The target is a DUF3800 domain-containing protein from Alphaproteobacteria; the chain shown may be just one domain of it. DUF stands for "domain of unknown function".

Target sequence: MSEVTVAAAVIHKVRLAQKYAHPWSPYEIGLQFCLETLLDRLVALGQTGRLVHVLFEARGRREDRELELFFRRVASNQANWGYRQPDFTQLQWEPLFVDKRSNSSGLQLADLMARPIGLKVLRPLQPNRAFEVLQPKLIHGGLKIFP

The site combines a β-strand running from about E3 to I11, a neighboring strand around V52 to E57, and helices that supply much of the apolar surface, including L31, C34 and L38 on one and L109, A110, M113 and A114 on another. Charged residues such as K13, R115 and R129 lie around it.

The binder is a 93-residue minibinder with two helices followed by two strands. Its first strand pairs with the target's E3 to K13 stretch, its second strand runs near the target's L55, and its helices lie against the target's S105 to P116 region and R129 to K137.

Starting design: SKKEYEKKYKKKAKELKKKLKEFKKKVKELEKKGKFDDEKYNELAEKFLKENEDLYPPSPNIMVIAEFDEDGELVKVSKFADQGGEYYLYLNN

Predicted complex (target, then binder):
């Protein structure tokens, strides 16, 4: 049996810039939110101490290195964005960067799901049957709009 | 067994990859004909998600970051996933 769950961060870039003078990029904010959500889920499922491989689509050597450094700051409790201070050391974290040609099913599913999720946020009253299929798979509290 | 588990999921992953490739081709074809809009994408996505759920990898946690501009247009999608413990073996081996 396969269970897929989803967490999503939706970022309004212009509103974010208007509201905060943050040094953090929209990507860093979204990444930390998604990792917090995943942490909370896995801890609630009794999986403390688990080794978690987080799979990223490779973008280029420099960009992957910068992302890895930020990821490791989050995973060691050294990222300070936001009001929550979750303890990421409850799990063991390893990033994996994969070539786009590897055709990872999880990454491809994420790509397919992005538009229905975005559409739900942009046009919440419009019929959105794909989101209705996705909704049971969302982690509770796992969809957040920034700002 | 672990070997049986890996063989089963390798087969499902191959089939899912094929289905995703077909999905992308359908979307691209609609864009090319000028018939693409959010409603058509949503219809294709709904169908895909319902029909292929049995092919999904074991226990993945999928994460999406969607960035919008001031006009409400989706301008960037970033994605990553926690693969179920056994799935990462297929990606690295």
């Amino acid at each position: 049996m396969s269970e897929v769950t989803v967490a999503a961060a939706v970022i309004h870039k212009v509103r974010l810039a208007q509201k905060y003078a943050h040094p953090w990029s929209p990507y860093e904010i979204g990444l930390q939110f998604c990792l917090e959500t995943l942490l909370d889920r896995l801890v609630a499922l009794g999986q403390t101490g688990r080794l978690v491989h987080v799979l990223f689509e490779a973008r280029g050597r420099r960009e992957d290195r910068e992302l890895e450094l930020f990821f490791r700051r989050v995973a060691s409790n050294q990222a300070n964005w936001g009001y929550r201070q979750p303890d990421f050391t409850q799990l063991q974290w390893e990033p994996l960067f994969v070539d786009k040609r590897s055709n990872s099913s999880g990454l491809q599913l994420a790509d397919l799901m992005a538009r229905p999720i975005g559409l739900k946020v942009l046009r919440p009253l419009q019929p959105n049957r794909a989101f209705e299929v996705l909704q049971p798979k969302l982690i509770h509290g796992g969809l957040k709009i920034f700002p | 067994s672990k070997k049986e588990y890996e063989k089963k999921y390798k087969k499902k992953a191959k089939e899912l990859k094929k289905k995703l490739k077909e999905f992308k081709k359908k979307v691209k074809e609609l864009e090319k004909k000028g018939k693409f809009d959010d409603e058509k994408y949503n219809e294709l996505a709904e169908k895909f998600l319902k029909e292929n759920e049995d092919l999904y990898p074991p226990s993945p946690n999928i994460m999406v970051i969607a960035e919008f501009d001031e006009d409400g247009e989706l301008v960037k999608v970033s994605k990553f996933a926690d693969q179920g413990g056994e799935y990462y073996l297929y990606l690295n081996n």

Every structure and every binding effect described here was computed, using the interface scores of a structure prediction model; nothing was measured in a lab. Each step is compared with the best design so far.

## Step 1: V64->I

V64 sits in the binder's first strand. Its backbone paired with the target's A7 and A9, and its side chain rested on the target's A110 and A114. Think of V64->I as a predicted upgrade to binding, a plain one, so it was carried forward. I64 kept the strand pairing and both alanine contacts, and added the target's A8. The likely reason is size: isoleucine is a slightly larger apolar side chain and covers more of this apolar patch.

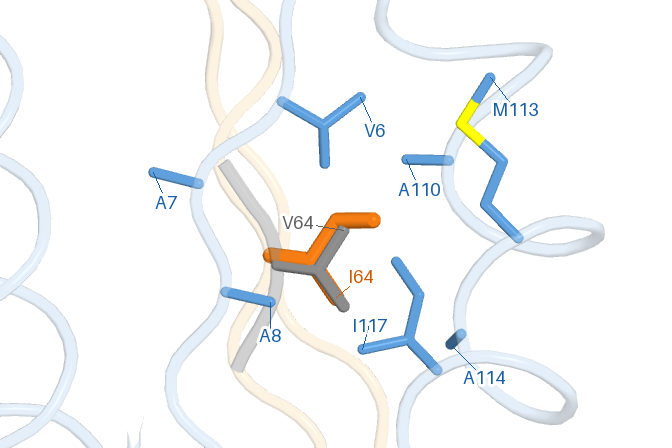
Close-up of V64->I, with the old side chain gray, the new one orange and the target's residues, including A8, A110 and A114, blue. The close-ups each come from a single predicted structure, whose polar contacts are dashed; the text counts only contacts that most of the models share.

## Step 2: S78->T

S78, in the binder's second strand, touched the target's Y27. Swapped into the best design so far, S78->T was predicted to leave binding about the same, and it was not kept. T78 made a hydrogen bond to the target's R59 but no longer leaned on Y27. One modest contact seems to have been exchanged for another.

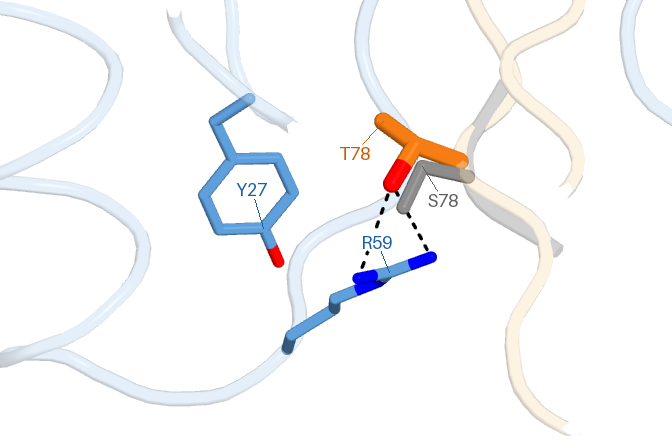
Close-up of S78->T near the target's Y27 and R59.

## Step 3: Y88->R

Y88 lies in the loop near the binder's C-terminus, where it rested on the target's H53 and L96. The Y88->R substitution was close to binding-neutral by prediction, and the design stayed as it was. R88 held no steady contact with the target. Since losing the tyrosine's contacts cost so little, they were probably contributing little.

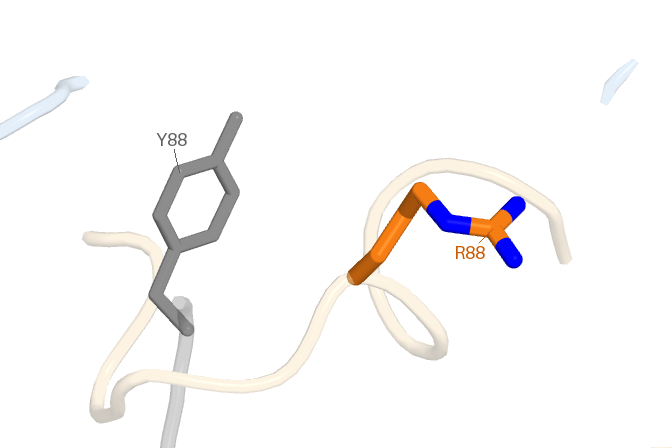
Close-up of Y88->R, with the old binder laid onto the new pose and no target residue close enough to be drawn.

## Step 4: S78->F

This step returned to S78 and its contact with the target's Y27, now with a large aromatic side chain. With S78->F, the binder was predicted to hold the target about as firmly as before, so the substitution was not carried forward. F78 touched both Y27 and R59 of the target. Elsewhere, the binder's I62 lost its contact with G106 and F80 lost L35, which may have offset the gain.

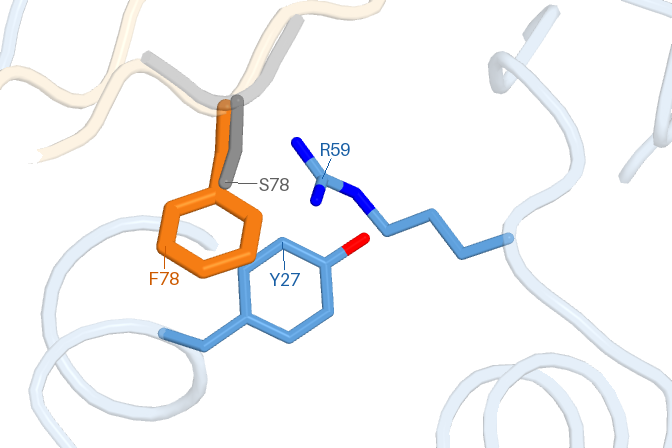
Close-up of S78->F beside the target's Y27 and R59.

## Step 5: P58->M

P58 is in the loop leading into the binder's first strand, and it made only slight contact with the target's S2. In our computational screen, P58->M was predicted to leave binding roughly unchanged, and the best design so far stood. M58 reached the target's M1, while the binder's M63 lost its contact with L38. An extra apolar contact at the very end of the target chain was apparently worth little.

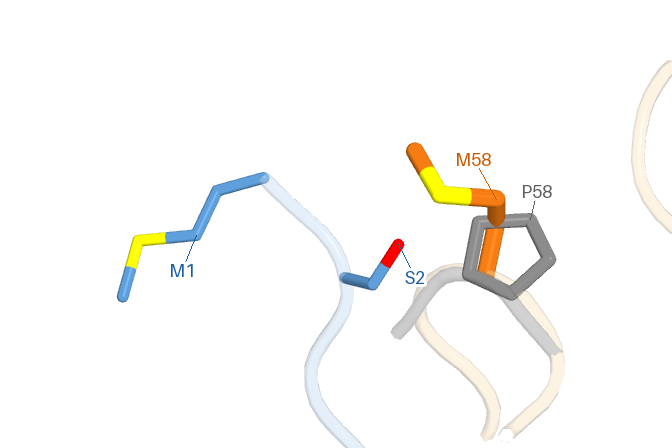
Close-up of P58->M near the target's M1 and S2.

## Step 6: A13->I + L16->R

Both residues are in the binder's first helix. A13 sat near the target's N103 and S105 without much contact, while L16 lay against S105 and L109. Think of this pair as a severe predicted downgrade to binding; it was dropped. The model no longer placed the binder reliably, so there are no new contacts to interpret. A charged arginine is a poor match for the apolar L109, which may be part of the problem, but the two substitutions were not tested apart.

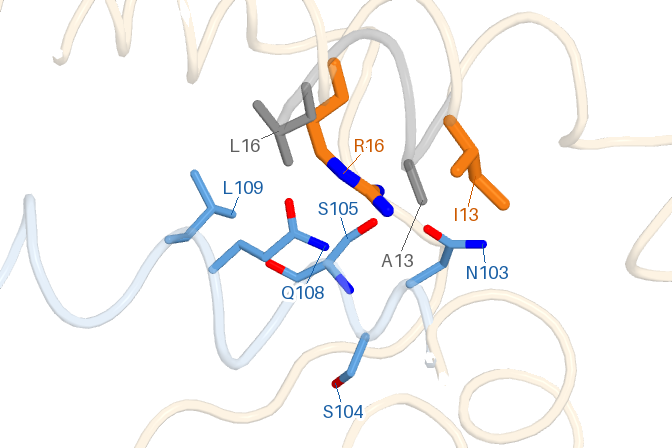
Close-up of A13->I + L16->R, with the variant laid onto the earlier design's pose near the target's S105 and L109.

## Step 7: D38->K + Y41->G

These two residues are in the binder's second helix. D38 formed a salt bridge with the target's R115. Y41 made a hydrogen bond to the backbone of L112 and covered R115 and P116. Swapped into the best design so far, the pair was predicted to impair binding badly, and it was rejected. Again the pose could not be trusted. K38 would bring a positive charge toward the positive R115, and G41 has no side chain to replace the tyrosine's contacts; the share of each is unknown.

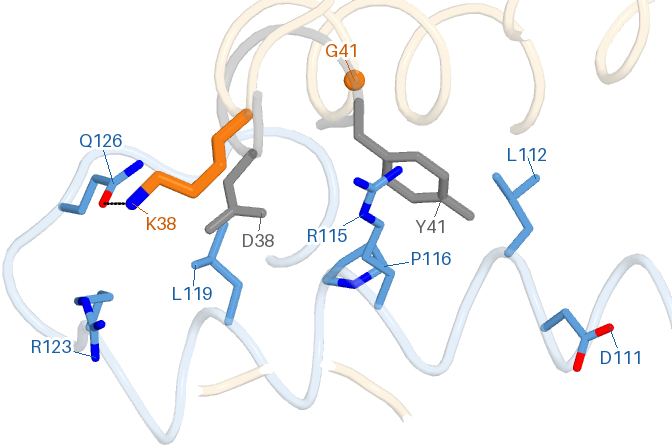
Close-up of D38->K + Y41->G near the target's L112, R115 and P116.

## Step 8: N42->D + I62->T

N42, in the second helix, made hydrogen bonds to the target's N128 and to the backbone of R129 and A130. I62, in the first strand, paired with T5 and A7 while its side chain covered V4, G106, L109, A110 and M113. The combination was a predicted loss for binding, and it was not kept. D42 gained a salt bridge with the target's R129 but lost the hydrogen bond to N128. T62 kept its backbone pairing, yet its side chain reached only A110. Swapping an apolar side chain for a smaller, more polar one probably hurt here, though the pair was not separated.

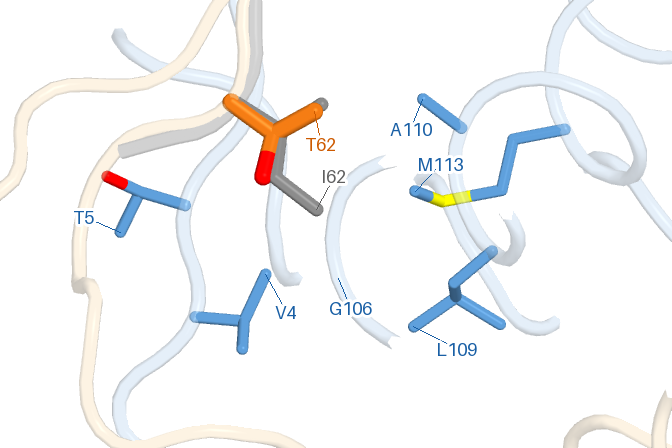
Close-up of I62->T near the target's V4, L109, A110 and M113.

## Step 9: E46->N

E46, in the second helix, rested on the target's R129 and A130. With E46->N, the binder was predicted to hold the target less firmly, so E46 stayed. N46 touched the same two residues, but the binder's N42 lost its hydrogen bonds to their backbone. Asparagine is also neutral, so the negative charge near R129 was gone, which is a plausible cause.

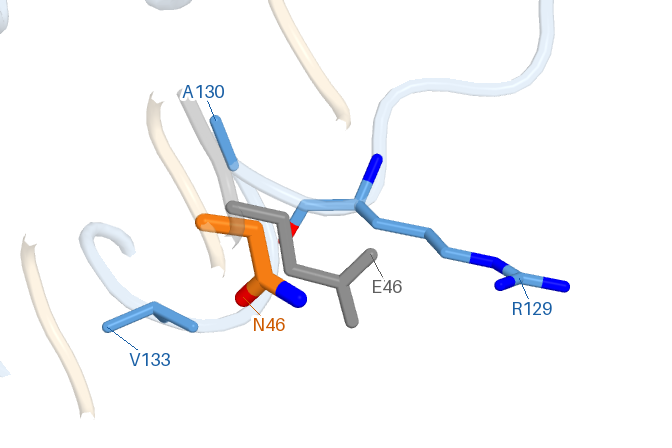
Close-up of E46->N near the target's R129 and A130.

## Step 10: A45->E + F48->I

Both residues are in the second helix. A45 only grazed the target's L112, P116 and A130, while F48 lay on L112. In our computational screen, this pair was predicted to weaken binding drastically, and it was discarded. E45 now touched R115 and P116, and I48 still met L112. However, the binder's Y41 lost its hydrogen bond to L112's backbone and its contact with P116. These changes do not fully explain so large a drop, nor show which substitution caused it.

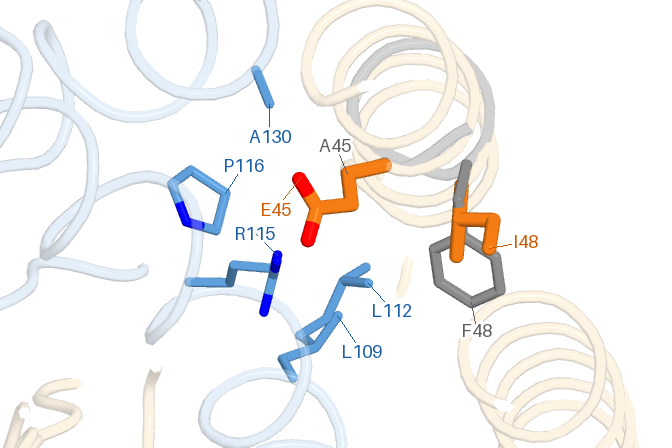
Close-up of A45->E + F48->I near the target's L112, R115 and P116.

## Step 11: E67->Y + L74->M

E67, near the end of the first strand, formed a salt bridge with the target's K13 and also touched I11 and P26. L74, in the loop between the strands, rested on R115. Think of this pair as a nearly neutral edit for predicted binding; it was not adopted. Y67 lost the salt bridge but made a hydrogen bond to the backbone of the target's Y27, and M74 stayed on R115. The whole pose shifted, so the balance is hard to assign, but the tyrosine's new contacts may have made up for the lost charge pairing.

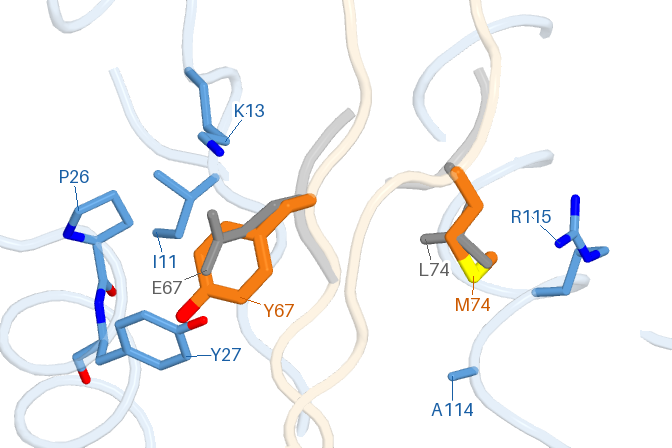
Close-up of E67->Y + L74->M near the target's K13, P26, Y27 and R115.

## Step 12: K50->Y

K50, in the second helix, lay along the target's V133. Swapped into the best design so far, K50->Y was predicted to impair binding, and the lysine was retained. Y50 made hardly any contact with V133. The bulkier aromatic side chain apparently found no good surface to settle on.

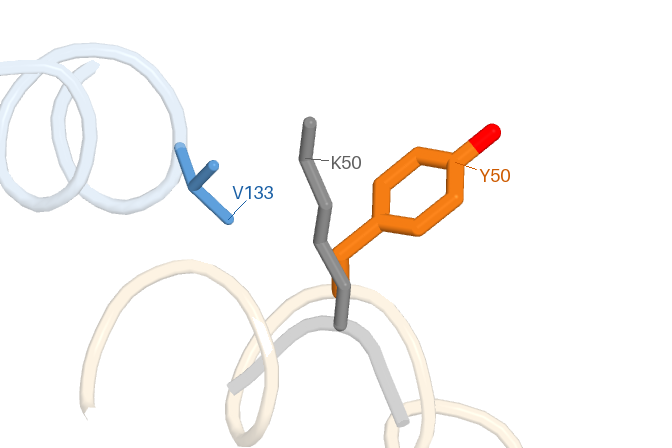
Close-up of K50->Y near the target's V133.

## Step 13: K17->L + P60->L

K17, in the first helix, sat near the target's Q108 with little real contact. P60, at the start of the first strand, touched V4 and paired with T5 through its backbone. Together the substitutions were a plain predicted gain for binding, and both were carried forward. L17 settled against the target's N103 and S105. L60 kept V4 and paired with both E3 and T5, and the binder's P58 also paired with E3. Leucine suits strand pairing better than proline, a likely contributor, although the share of each substitution is unknown.

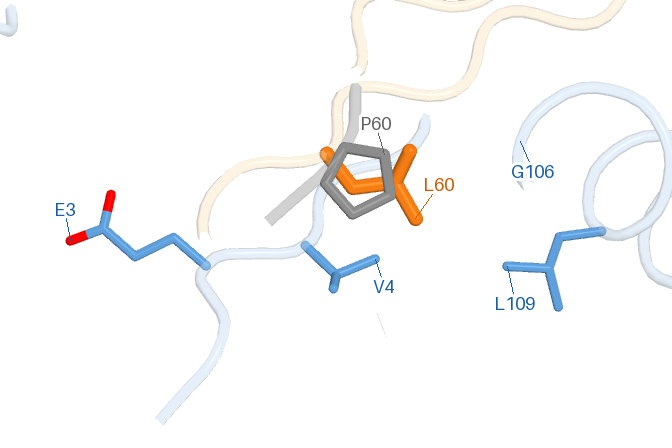
Close-up of P60->L near the target's E3, V4, G106 and L109.

## Step 14: I64->G + E67->Y

I64 now covered the target's A8, A110, M113 and A114, and E67 still held its salt bridge with K13. With both replaced, the binder was predicted to hold the target less firmly, and the pair was dropped. G64 kept the backbone pairing but lost every side-chain contact. Y67 touched I11, K13, P26 and Y27 without the salt bridge. Because E67->Y had been part of a near-neutral pair in step 11, the missing apolar side chain at 64 is the likelier culprit, but this is not proof.

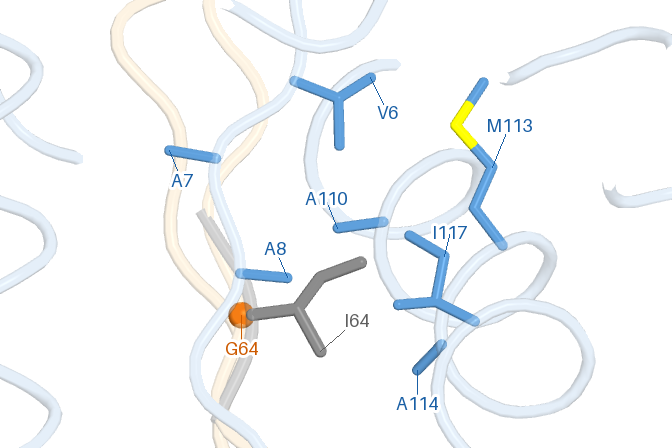
Close-up of I64->G near the target's A8, A110, M113 and A114.

## Step 15: I62->W + L74->K

I62 rested on the target's L109, A110 and M113, while L74 only skimmed R115. In our computational screen, this pair was predicted to weaken binding severely, so it went no further. W62 kept its strand pairing and touched V4, G106, L109 and A110, but lost M113. K74 had no steady contact. Nearby, the binder's L60 lost V4 and I65 lost Y27, which suggests that tryptophan was too large for its surroundings.

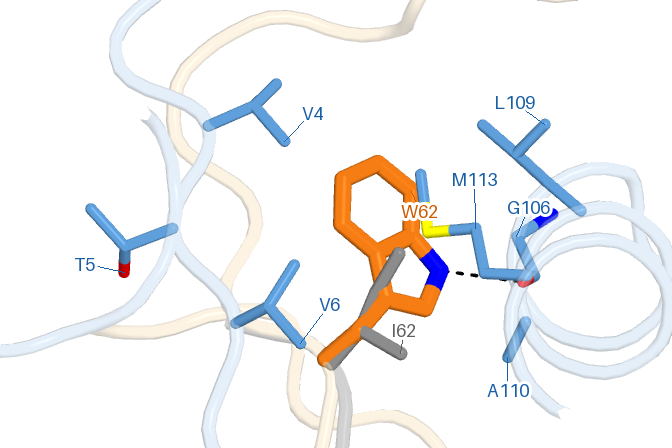
Close-up of I62->W near the target's V4, L109, A110 and M113.

## Step 16: P57->E + L60->K

P57, in the loop before the first strand, made a backbone hydrogen bond to the target's S2. L60 paired with E3 and T5 and covered V4. Think of this pair as a predicted downgrade to binding; it was not kept. E57 touched S2 but lost the hydrogen bond. K60 made one to S105, at the price of V4 and the pairing with E3. A charged side chain is probably a poor substitute for an apolar one beside V4, though P57->E may share the blame.

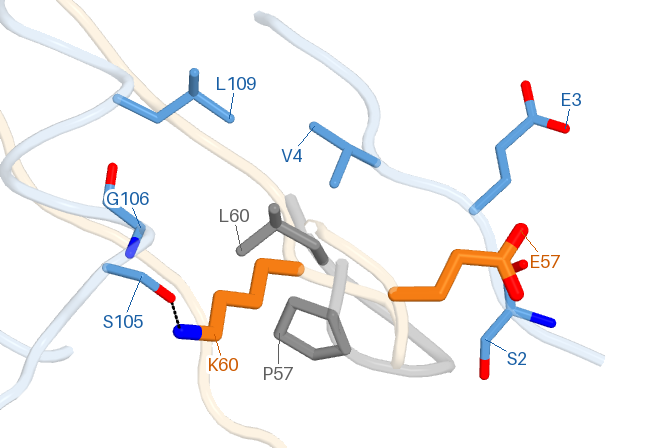
Close-up of P57->E + L60->K near the target's S2, E3, V4 and S105.

## Step 17: I64->Y + G72->N

I64 was still covering A8, A110, M113 and A114, while G72, in the loop between the strands, barely met the target's L122 and R123. Swapped into the best design so far, the pair was predicted to impair binding severely, and it was rejected. Y64 actually gained contacts, with V6 and I117, plus hydrogen bonds to the backbone of A110 and A114. The contacts alone therefore do not explain the drop. Some strain from the larger side chain is possible, as the binder's F68 lost G118 and V77 lost A114.

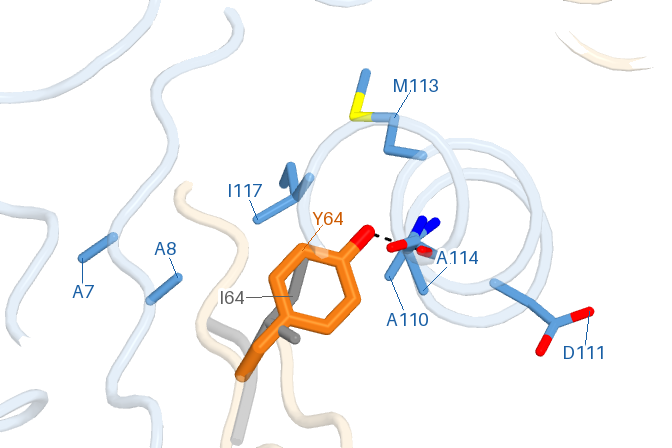
Close-up of I64->Y near the target's A8, A110, M113, A114 and I117.

## The best design overall

The best design is the one from step 13, which carries V64->I, K17->L and P60->L. It was predicted to bind far better than the starting design, with a confidently modelled interface.

Final design: SKKEYEKKYKKKAKELLKKLKEFKKKVKELEKKGKFDDEKYNELAEKFLKENEDLYPPSLNIMIIAEFDEDGELVKVSKFADQGGEYYLYLNN

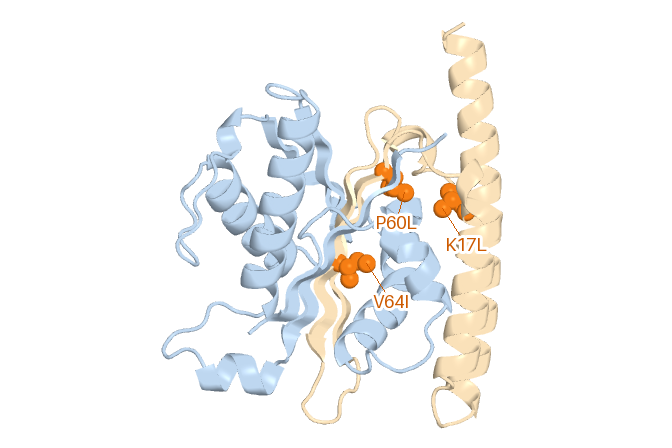
The whole final complex, with the target pale blue, the binder pale orange and the side chains that differ from the start shown as orange spheres.

## What this target wants from a binder

The predictions favor a first strand that pairs along the target's E3 to K13 stretch and presents medium-sized apolar side chains. At 64, isoleucine beat valine in a direct comparison, while glycine and tyrosine both appeared in weaker pairs. At 62, isoleucine looks best kept, since threonine and tryptophan each came with losses, again in pairs. Leucine at 60 fits beside V4, and leucine at 17 fits near N103 and S105, though their gain was only seen jointly.

On the second helix, the predictions favor keeping E46 near the positive R129 and K50 along V133, as both were tested alone. D38 and Y41, facing R115, L112 and P116, also look worth protecting, as do A45 and F48, but those results came from pairs. Positions 58, 78 and 88 tolerated the changes tried, and E67 may have some freedom.

What to avoid, on this evidence, is placing charge against apolar surface, bringing positive charge toward R115, and assuming that a larger side chain or a longer list of contacts means stronger predicted binding.